A glutamate on a helix of the target, a J domain-containing protein from Papaver, faces the antibody's CDR-H3 loop and takes hydrogen bonds from its backbone. Around it lies a largely helical site that mixes hydrophobic and charged side chains.

Target sequence: MEMEIDHYVVLGLPSGERGAKLTDADIKKAYKTKALELHPDKRPDDPNANINFLKLTESYEILKDETQRKILDDRVQRQRQSSKLNAYLHKREGTASLPADIKVRMWLNNMGRF

Starting antibody Fv: VH: EVQLLESGGGLVQPGGSLRLSCAASGFTVNDYFMNWVRQAPGKGLEWVSSIFPEVDVIYYADSVKGRFTISRDNSKNTLYLQMNSLRAEDTAVYYCAGLYFAKKIEVWGQGTTVTVSS VL: DIQMTQSPSSLSASVGDRVTITCRSSQRIEIYLNWYQQKPGKAPKLLIFVANNLLSGVPSRFRGSGSETDFTLTISGLQPEDSATYYCQQFYNYPYTFGGGTKVEIK

Numbering is sequential along each chain. Binder residues are marked heavy or light, and all others, including that glutamate, Glu61, belong to the target. Every structure and outcome here is a computational prediction about the interface, and none is measured. Each trial is compared with the parent sequence, meaning the best design up to that point.

## Trial 1: light Y32D

For the light Y32D variant, the predicted strength of binding shrinks sharply. Light Tyr32, in CDR-L1, rests against Ile51, whereas the variant has no reliable placement on the target. A short, charged aspartate is probably poor cover for that hydrophobic side chain.

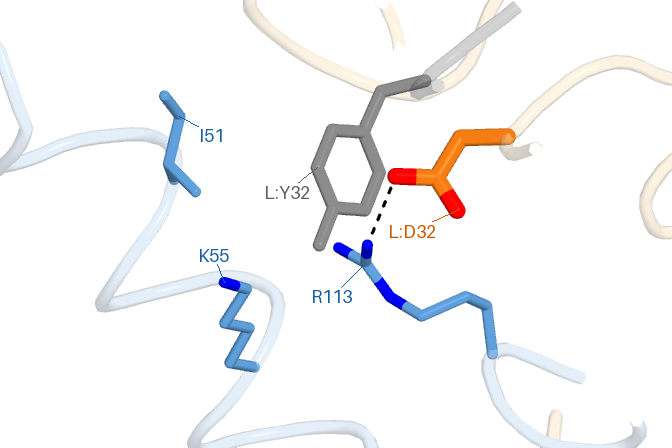
Light Y32D is shown with the old side chain in gray, the new one in orange, and target Ile51, Lys55 and Arg113 in blue. These views use one predicted model apiece and draw its polar contacts as dashes; the text follows the consensus of the predictions, so the two can differ.

## Trial 2: heavy Y100D + F101L

Given heavy Y100D + F101L, the model would expect greatly diminished binding. In CDR-H3, heavy Tyr100 hydrogen-bonds to the Glu61 backbone, while heavy Phe101 lies across Leu54, Thr57, Glu58 and Glu61. The variant's pose is uncertain. An aspartate near Glu61 may be repelled, but this trial cannot separate the swaps.

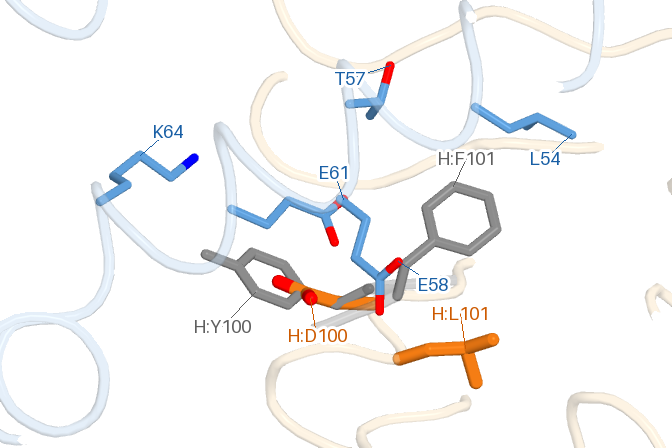
Heavy Y100D + F101L is laid onto the parent pose beside target Leu54, Thr57, Glu58, Glu61 and Lys64.

## Trial 3: heavy P53E + light Y94S

Applied to this binder, heavy P53E + light Y94S is predicted to be highly detrimental. Heavy Pro53, in CDR-H2, touches Thr57 and makes a backbone hydrogen bond to Tyr31, while light Tyr94, in CDR-L3, only grazes Asn50. No dependable complex emerges. Losing proline may loosen the loop, although either swap could be responsible.

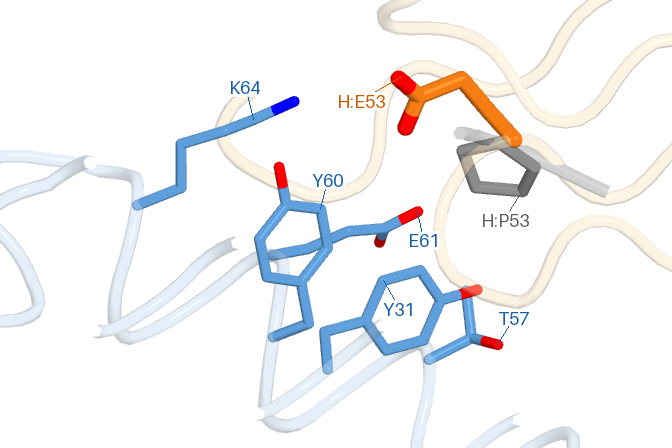
Heavy P53E is laid onto the parent pose near target Tyr31, Thr57, Tyr60 and Glu61.

## Trial 4: heavy F101L + light Y92F

The heavy F101L + light Y92F mutant looks like an improvement in the prediction. Heavy Leu101 keeps contact with Thr57 and Glu58 and the backbone hydrogen bond to Glu61, but no longer reaches Leu54. In CDR-L3, light Phe92 gives up tyrosine's hydrogen bond to Asn48 while retaining the Ile51 contact and the backbone bond to Asn50.

Elsewhere, heavy Lys104 gains a salt bridge with Glu58, heavy Lys103 meets Gln68, and heavy Glu54 trades Tyr60 for Lys32. The smaller leucine may let CDR-H3 settle differently, though neither swap can be credited alone. Both are carried forward in the parent sequence.

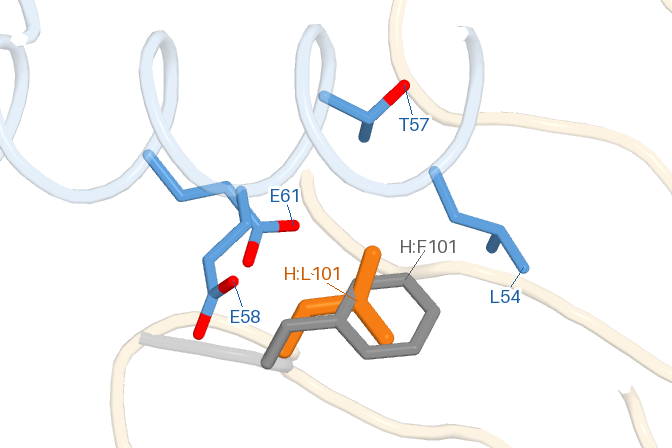
Heavy F101L is shown with target Leu54, Thr57, Glu58 and Glu61.

## Trial 5: heavy Y59W

With heavy Y59W, the modelled binder appears to hold the target far less tightly. Heavy Tyr59, in CDR-H2, leans on Pro40 in a target loop, and the variant cannot be placed with confidence. Aromatic rings generally suit proline, so the trouble may be tryptophan's extra bulk.

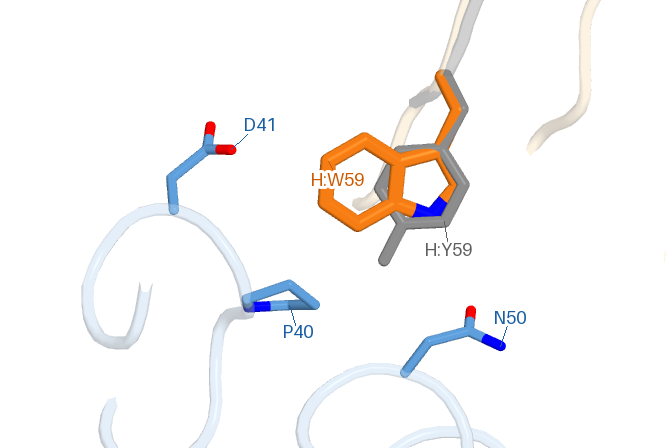
Heavy Y59W is laid onto the parent pose beside target Pro40, Asp41 and Asn50.

## Trial 6: heavy V55N

For the heavy V55N variant, computed binding strength drops steeply. Heavy Val55, in CDR-H2, nestles against Tyr31, Lys32 and Ala35, and asparagine leaves the pose unresolved. Its amide would plausibly shed water there without finding hydrogen-bond partners in return.

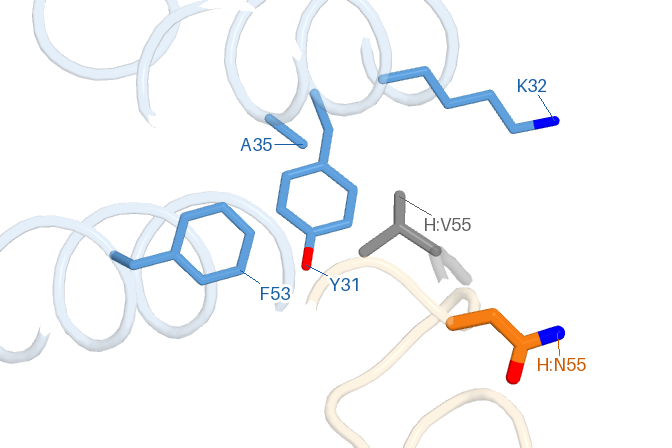
Heavy V55N is laid onto the parent pose among target Tyr31, Lys32, Ala35 and Phe53.

## Trial 7: heavy F52D + L101F

Given heavy F52D + L101F, binding is expected to be much diminished. Heavy Phe52, in CDR-H2, covers Phe53, Leu54 and Thr57, and the variant yields no trustworthy arrangement. Replacing heavy Leu101 merely restores the starting residue beside Thr57 and Glu58. Suspicion therefore falls on putting aspartate against a hydrophobic patch, though that swap is not isolated.

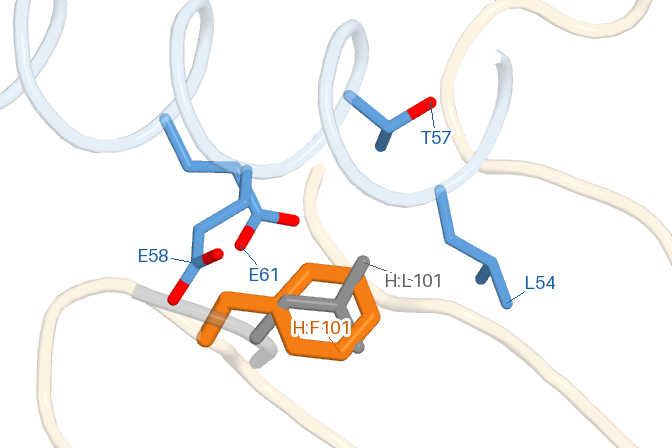
Heavy L101F is laid onto the parent pose with target Leu54, Thr57, Glu58 and Glu61.

## Trial 8: heavy F52E + L101K

Heavy F52E + L101K is predicted to be strongly detrimental to binding. Heavy Glu52 still touches Phe53 but loses Leu54 and Thr57. Heavy Lys101 keeps Glu58 and the backbone bond to Glu61, exchanging Thr57 for Leu54. The salt bridge from heavy Lys104 to Glu58 disappears.

New contacts elsewhere, including light Tyr32 with Leu54, do not compensate. Poorer hydrophobic coverage and the lost bridge are both plausible causes.

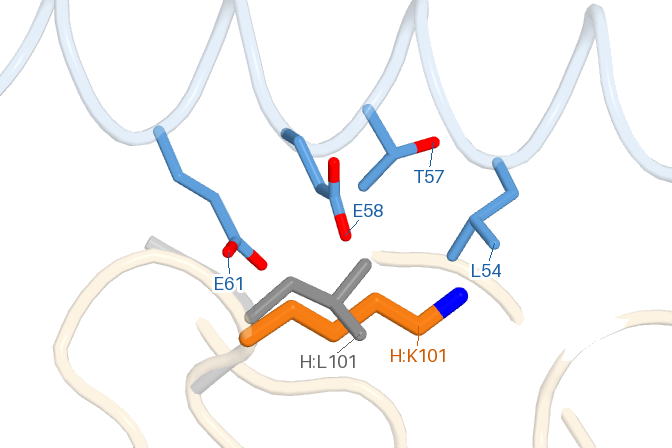
Heavy L101K is shown beside target Leu54, Thr57, Glu58 and Glu61.

## Trial 9: heavy Y100I + light F91M

The heavy Y100I + light F91M mutant looks like a long step backward in the model. Isoleucine lacks the hydroxyl that heavy Tyr100 offers the Glu61 backbone. Light Phe91, in CDR-L3, touches Leu54 and bonds to Asn50 through its backbone, and flexible methionine may fill that space less well. With the pose uncertain, the blame cannot be divided.

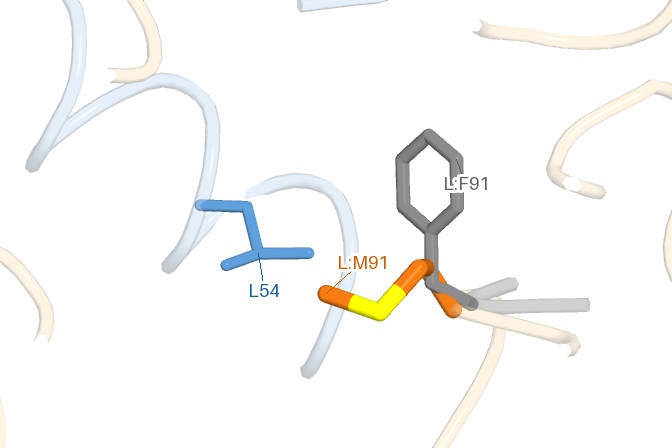
Light F91M is shown with target Leu54.

## Trial 10: heavy P53F

With heavy P53F, the binder is predicted to bind much less tightly. The new ring keeps proline's Thr57 contact and backbone bond to Tyr31, and also lies against Tyr31, Tyr60 and Glu61. However, the pose shifts. Heavy Asp31 exchanges its Lys64 salt bridge for a backbone hydrogen bond, heavy Phe52 loses Leu54, and heavy Glu54 loses Lys32. Accommodating the ring seems to cost more than the added contacts return.

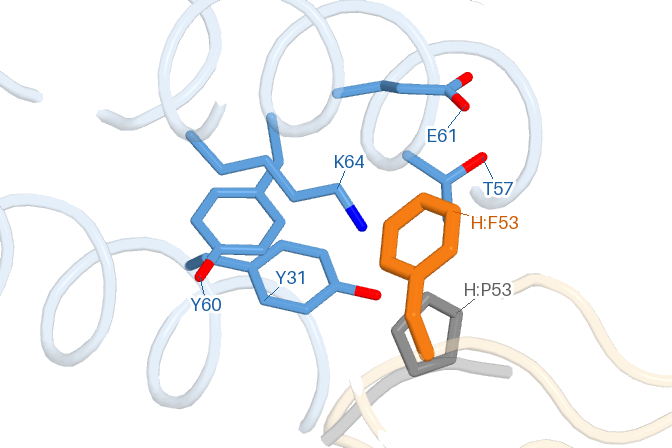
Heavy P53F is shown with target Tyr31, Thr57, Tyr60, Glu61 and Lys64, with the old binder laid onto the new pose.

## Trial 11: heavy V55I

For the heavy V55I variant, the modelled strength of binding shrinks. Isoleucine keeps Tyr31 and reaches Phe53, but loses valine's contacts with Lys32 and Ala35. Together with the larger loss for asparagine, this suggests that the position needs both nonpolar character and a compact shape.

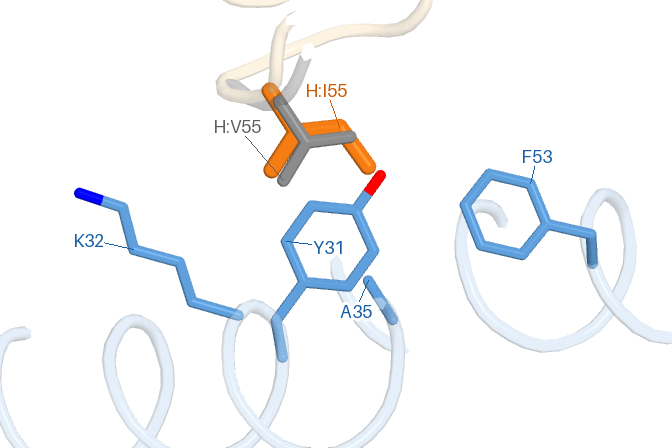
Heavy V55I is shown among target Tyr31, Lys32, Ala35 and Phe53.

## Trial 12: light N93S

Given light N93S, the model would expect essentially unaltered binding. Either residue only brushes Asn50 from CDR-L3, which may explain the tolerance. Heavy Phe33 picks up a contact with Leu54 to no evident benefit, and the swap is not kept.

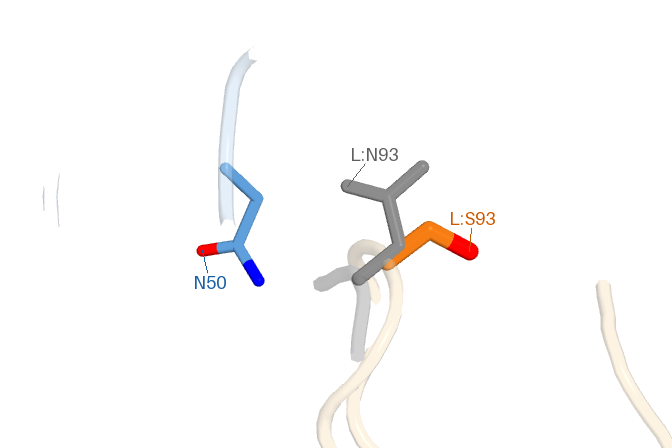
Light N93S is shown beside target Asn50.

## Trial 13: heavy L101E + light F92M

Applied to the parent sequence, heavy L101E + light F92M is predicted to be severely detrimental. Heavy Leu101 sits against Thr57 and Glu58, and light Phe92 against Ile51, but the variant finds no convincing pose. Glu58 and Glu61 may repel the new glutamate, and losing the ring over Ile51 could also contribute.

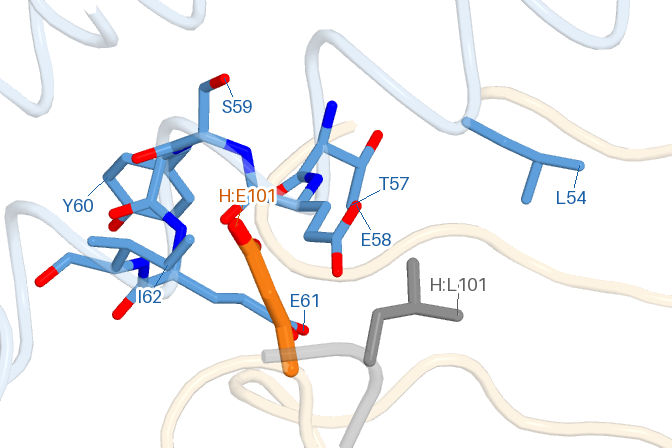
Heavy L101E is laid onto the parent pose near target Leu54, Thr57, Glu58 and Glu61.

## Trial 14: heavy L101D

The heavy L101D mutant honestly looks like a major setback in predicted binding. A carboxylate replaces the leucine that meets Thr57 and Glu58, and this alone makes the placement unreliable. Repulsion from Glu58 and Glu61, along with lost nonpolar contact, is a likely reason that also fits the glutamate variant.

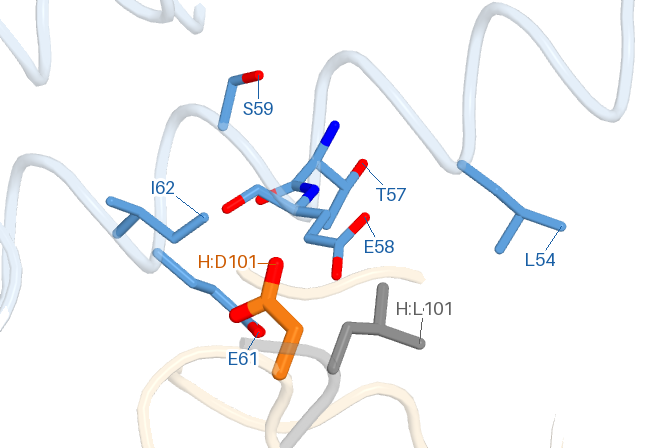
Heavy L101D is laid onto the parent pose beside target Leu54, Thr57, Glu58 and Glu61.

## Trial 15: heavy Y100I

With heavy Y100I alone, the binder appears to bind less tightly in the model. Isoleucine loses the hydrogen bond to the Glu61 backbone and scarcely reaches that residue. Heavy Tyr32 now meets Glu61 and heavy Glu54 bonds to Tyr60, but the salt bridges from heavy Glu54 to Lys32 and heavy Lys104 to Glu58 are lost. The decline is milder than in trial 9, suggesting that light F91M adds harm there.

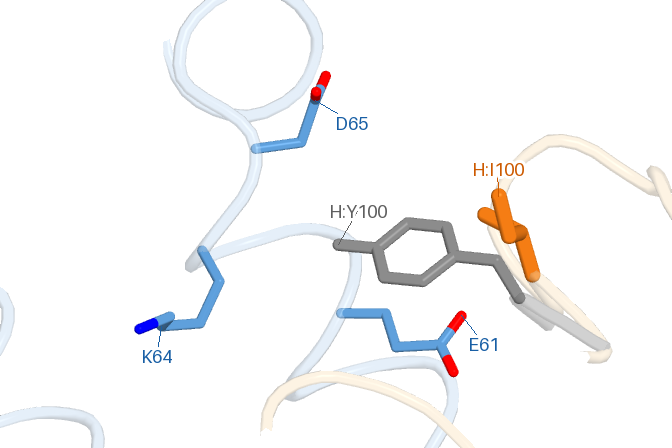
Heavy Y100I is shown with target Glu61, Lys64 and Asp65.

## Trial 16: heavy V57R + light Y94Q

For the heavy V57R + light Y94Q variant, expected binding strength falls sharply. Heavy Val57, in CDR-H2, fits against His39 and Phe53, while light Tyr94 skims Pro40, Asp41 and Asn50. The new complex is too uncertain to read. A long, charged arginine may not fit valine's space, but neither swap is tested alone.

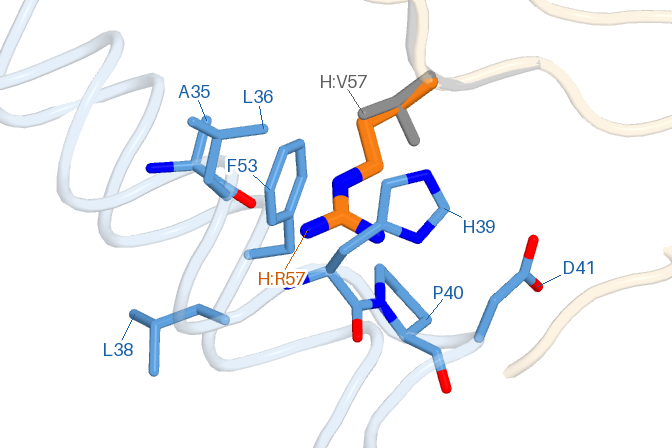
Heavy V57R is laid onto the parent pose near target Ala35, His39, Pro40, Asp41 and Phe53.

## Trial 17: heavy A102S

Given heavy A102S, the model would expect improved binding. Heavy Ala102, in CDR-H3, touches Glu61 and Ile62 and makes backbone hydrogen bonds to Glu61 and Gln68. Serine keeps Ile62 and the backbone bond to Glu61, and now bonds to both Glu61 and Gln68 through its side chain. Heavy Glu54 also regains Tyr60. A small hydroxyl seems to satisfy these polar neighbors without crowding them, and the swap is kept.

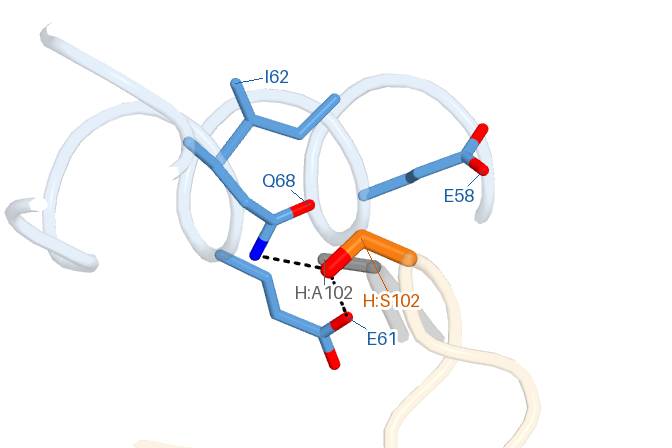
Heavy A102S is shown with target Glu58, Glu61, Ile62 and Gln68.

## What the target wants

The best design overall carries heavy F101L + heavy A102S + light Y92F. It is predicted to bind better than the start, with a confidently modelled interface.

Final sequence: VH: EVQLLESGGGLVQPGGSLRLSCAASGFTVNDYFMNWVRQAPGKGLEWVSSIFPEVDVIYYADSVKGRFTISRDNSKNTLYLQMNSLRAEDTAVYYCAGLYLSKKIEVWGQGTTVTVSS VL: DIQMTQSPSSLSASVGDRVTITCRSSQRIEIYLNWYQQKPGKAPKLLIFVANNLLSGVPSRFRGSGSETDFTLTISGLQPEDSATYYCQQFFNYPYTFGGGTKVEIK

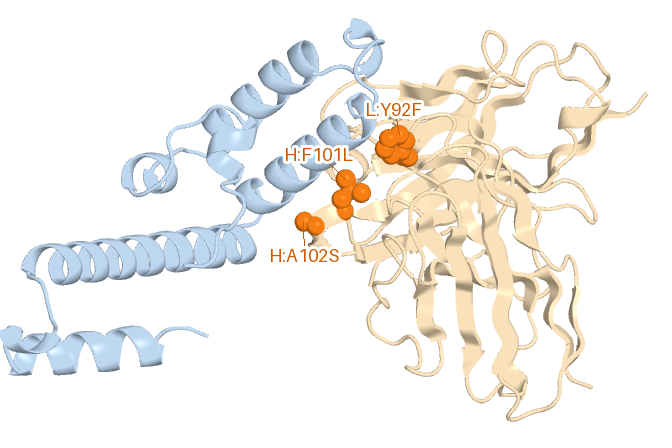
The whole final complex shows the target in pale blue, the binder in pale orange, and the side chains changed from the start as orange spheres.

The predictions favor a CDR-H3 built around Glu61, with tyrosine at heavy 100, a nonpolar residue such as leucine at heavy 101, and a small hydrogen-bonding serine at heavy 102. Complementary charges accompany it: heavy Asp31 pairs with Lys64, heavy Glu54 with Lys32, heavy Lys103 with Asp65, and heavy Lys104 with Glu58. None of these charged positions is tested directly.

In CDR-H2, they favor a close nonpolar fit, with heavy Phe52 over Phe53 and Leu54, proline at heavy 53, compact valines at heavy 55 and 57, and heavy Tyr59 against Pro40. Aromatic residues at light 32, 91, 92 and 96 engage the area around Asn50 and Ile51, while light 93 tolerates serine. The preferences at heavy 52 and 57 and light 91 and 92 rest on paired swaps, and light 96 is never varied.

The predictions argue against acidic side chains facing Glu58 and Glu61, charged or polar replacements on the hydrophobic patches, and extra bulk at heavy 53, 55 or 59. A swap that adds local contacts can still weaken predicted binding if it unsettles the rest of the interface.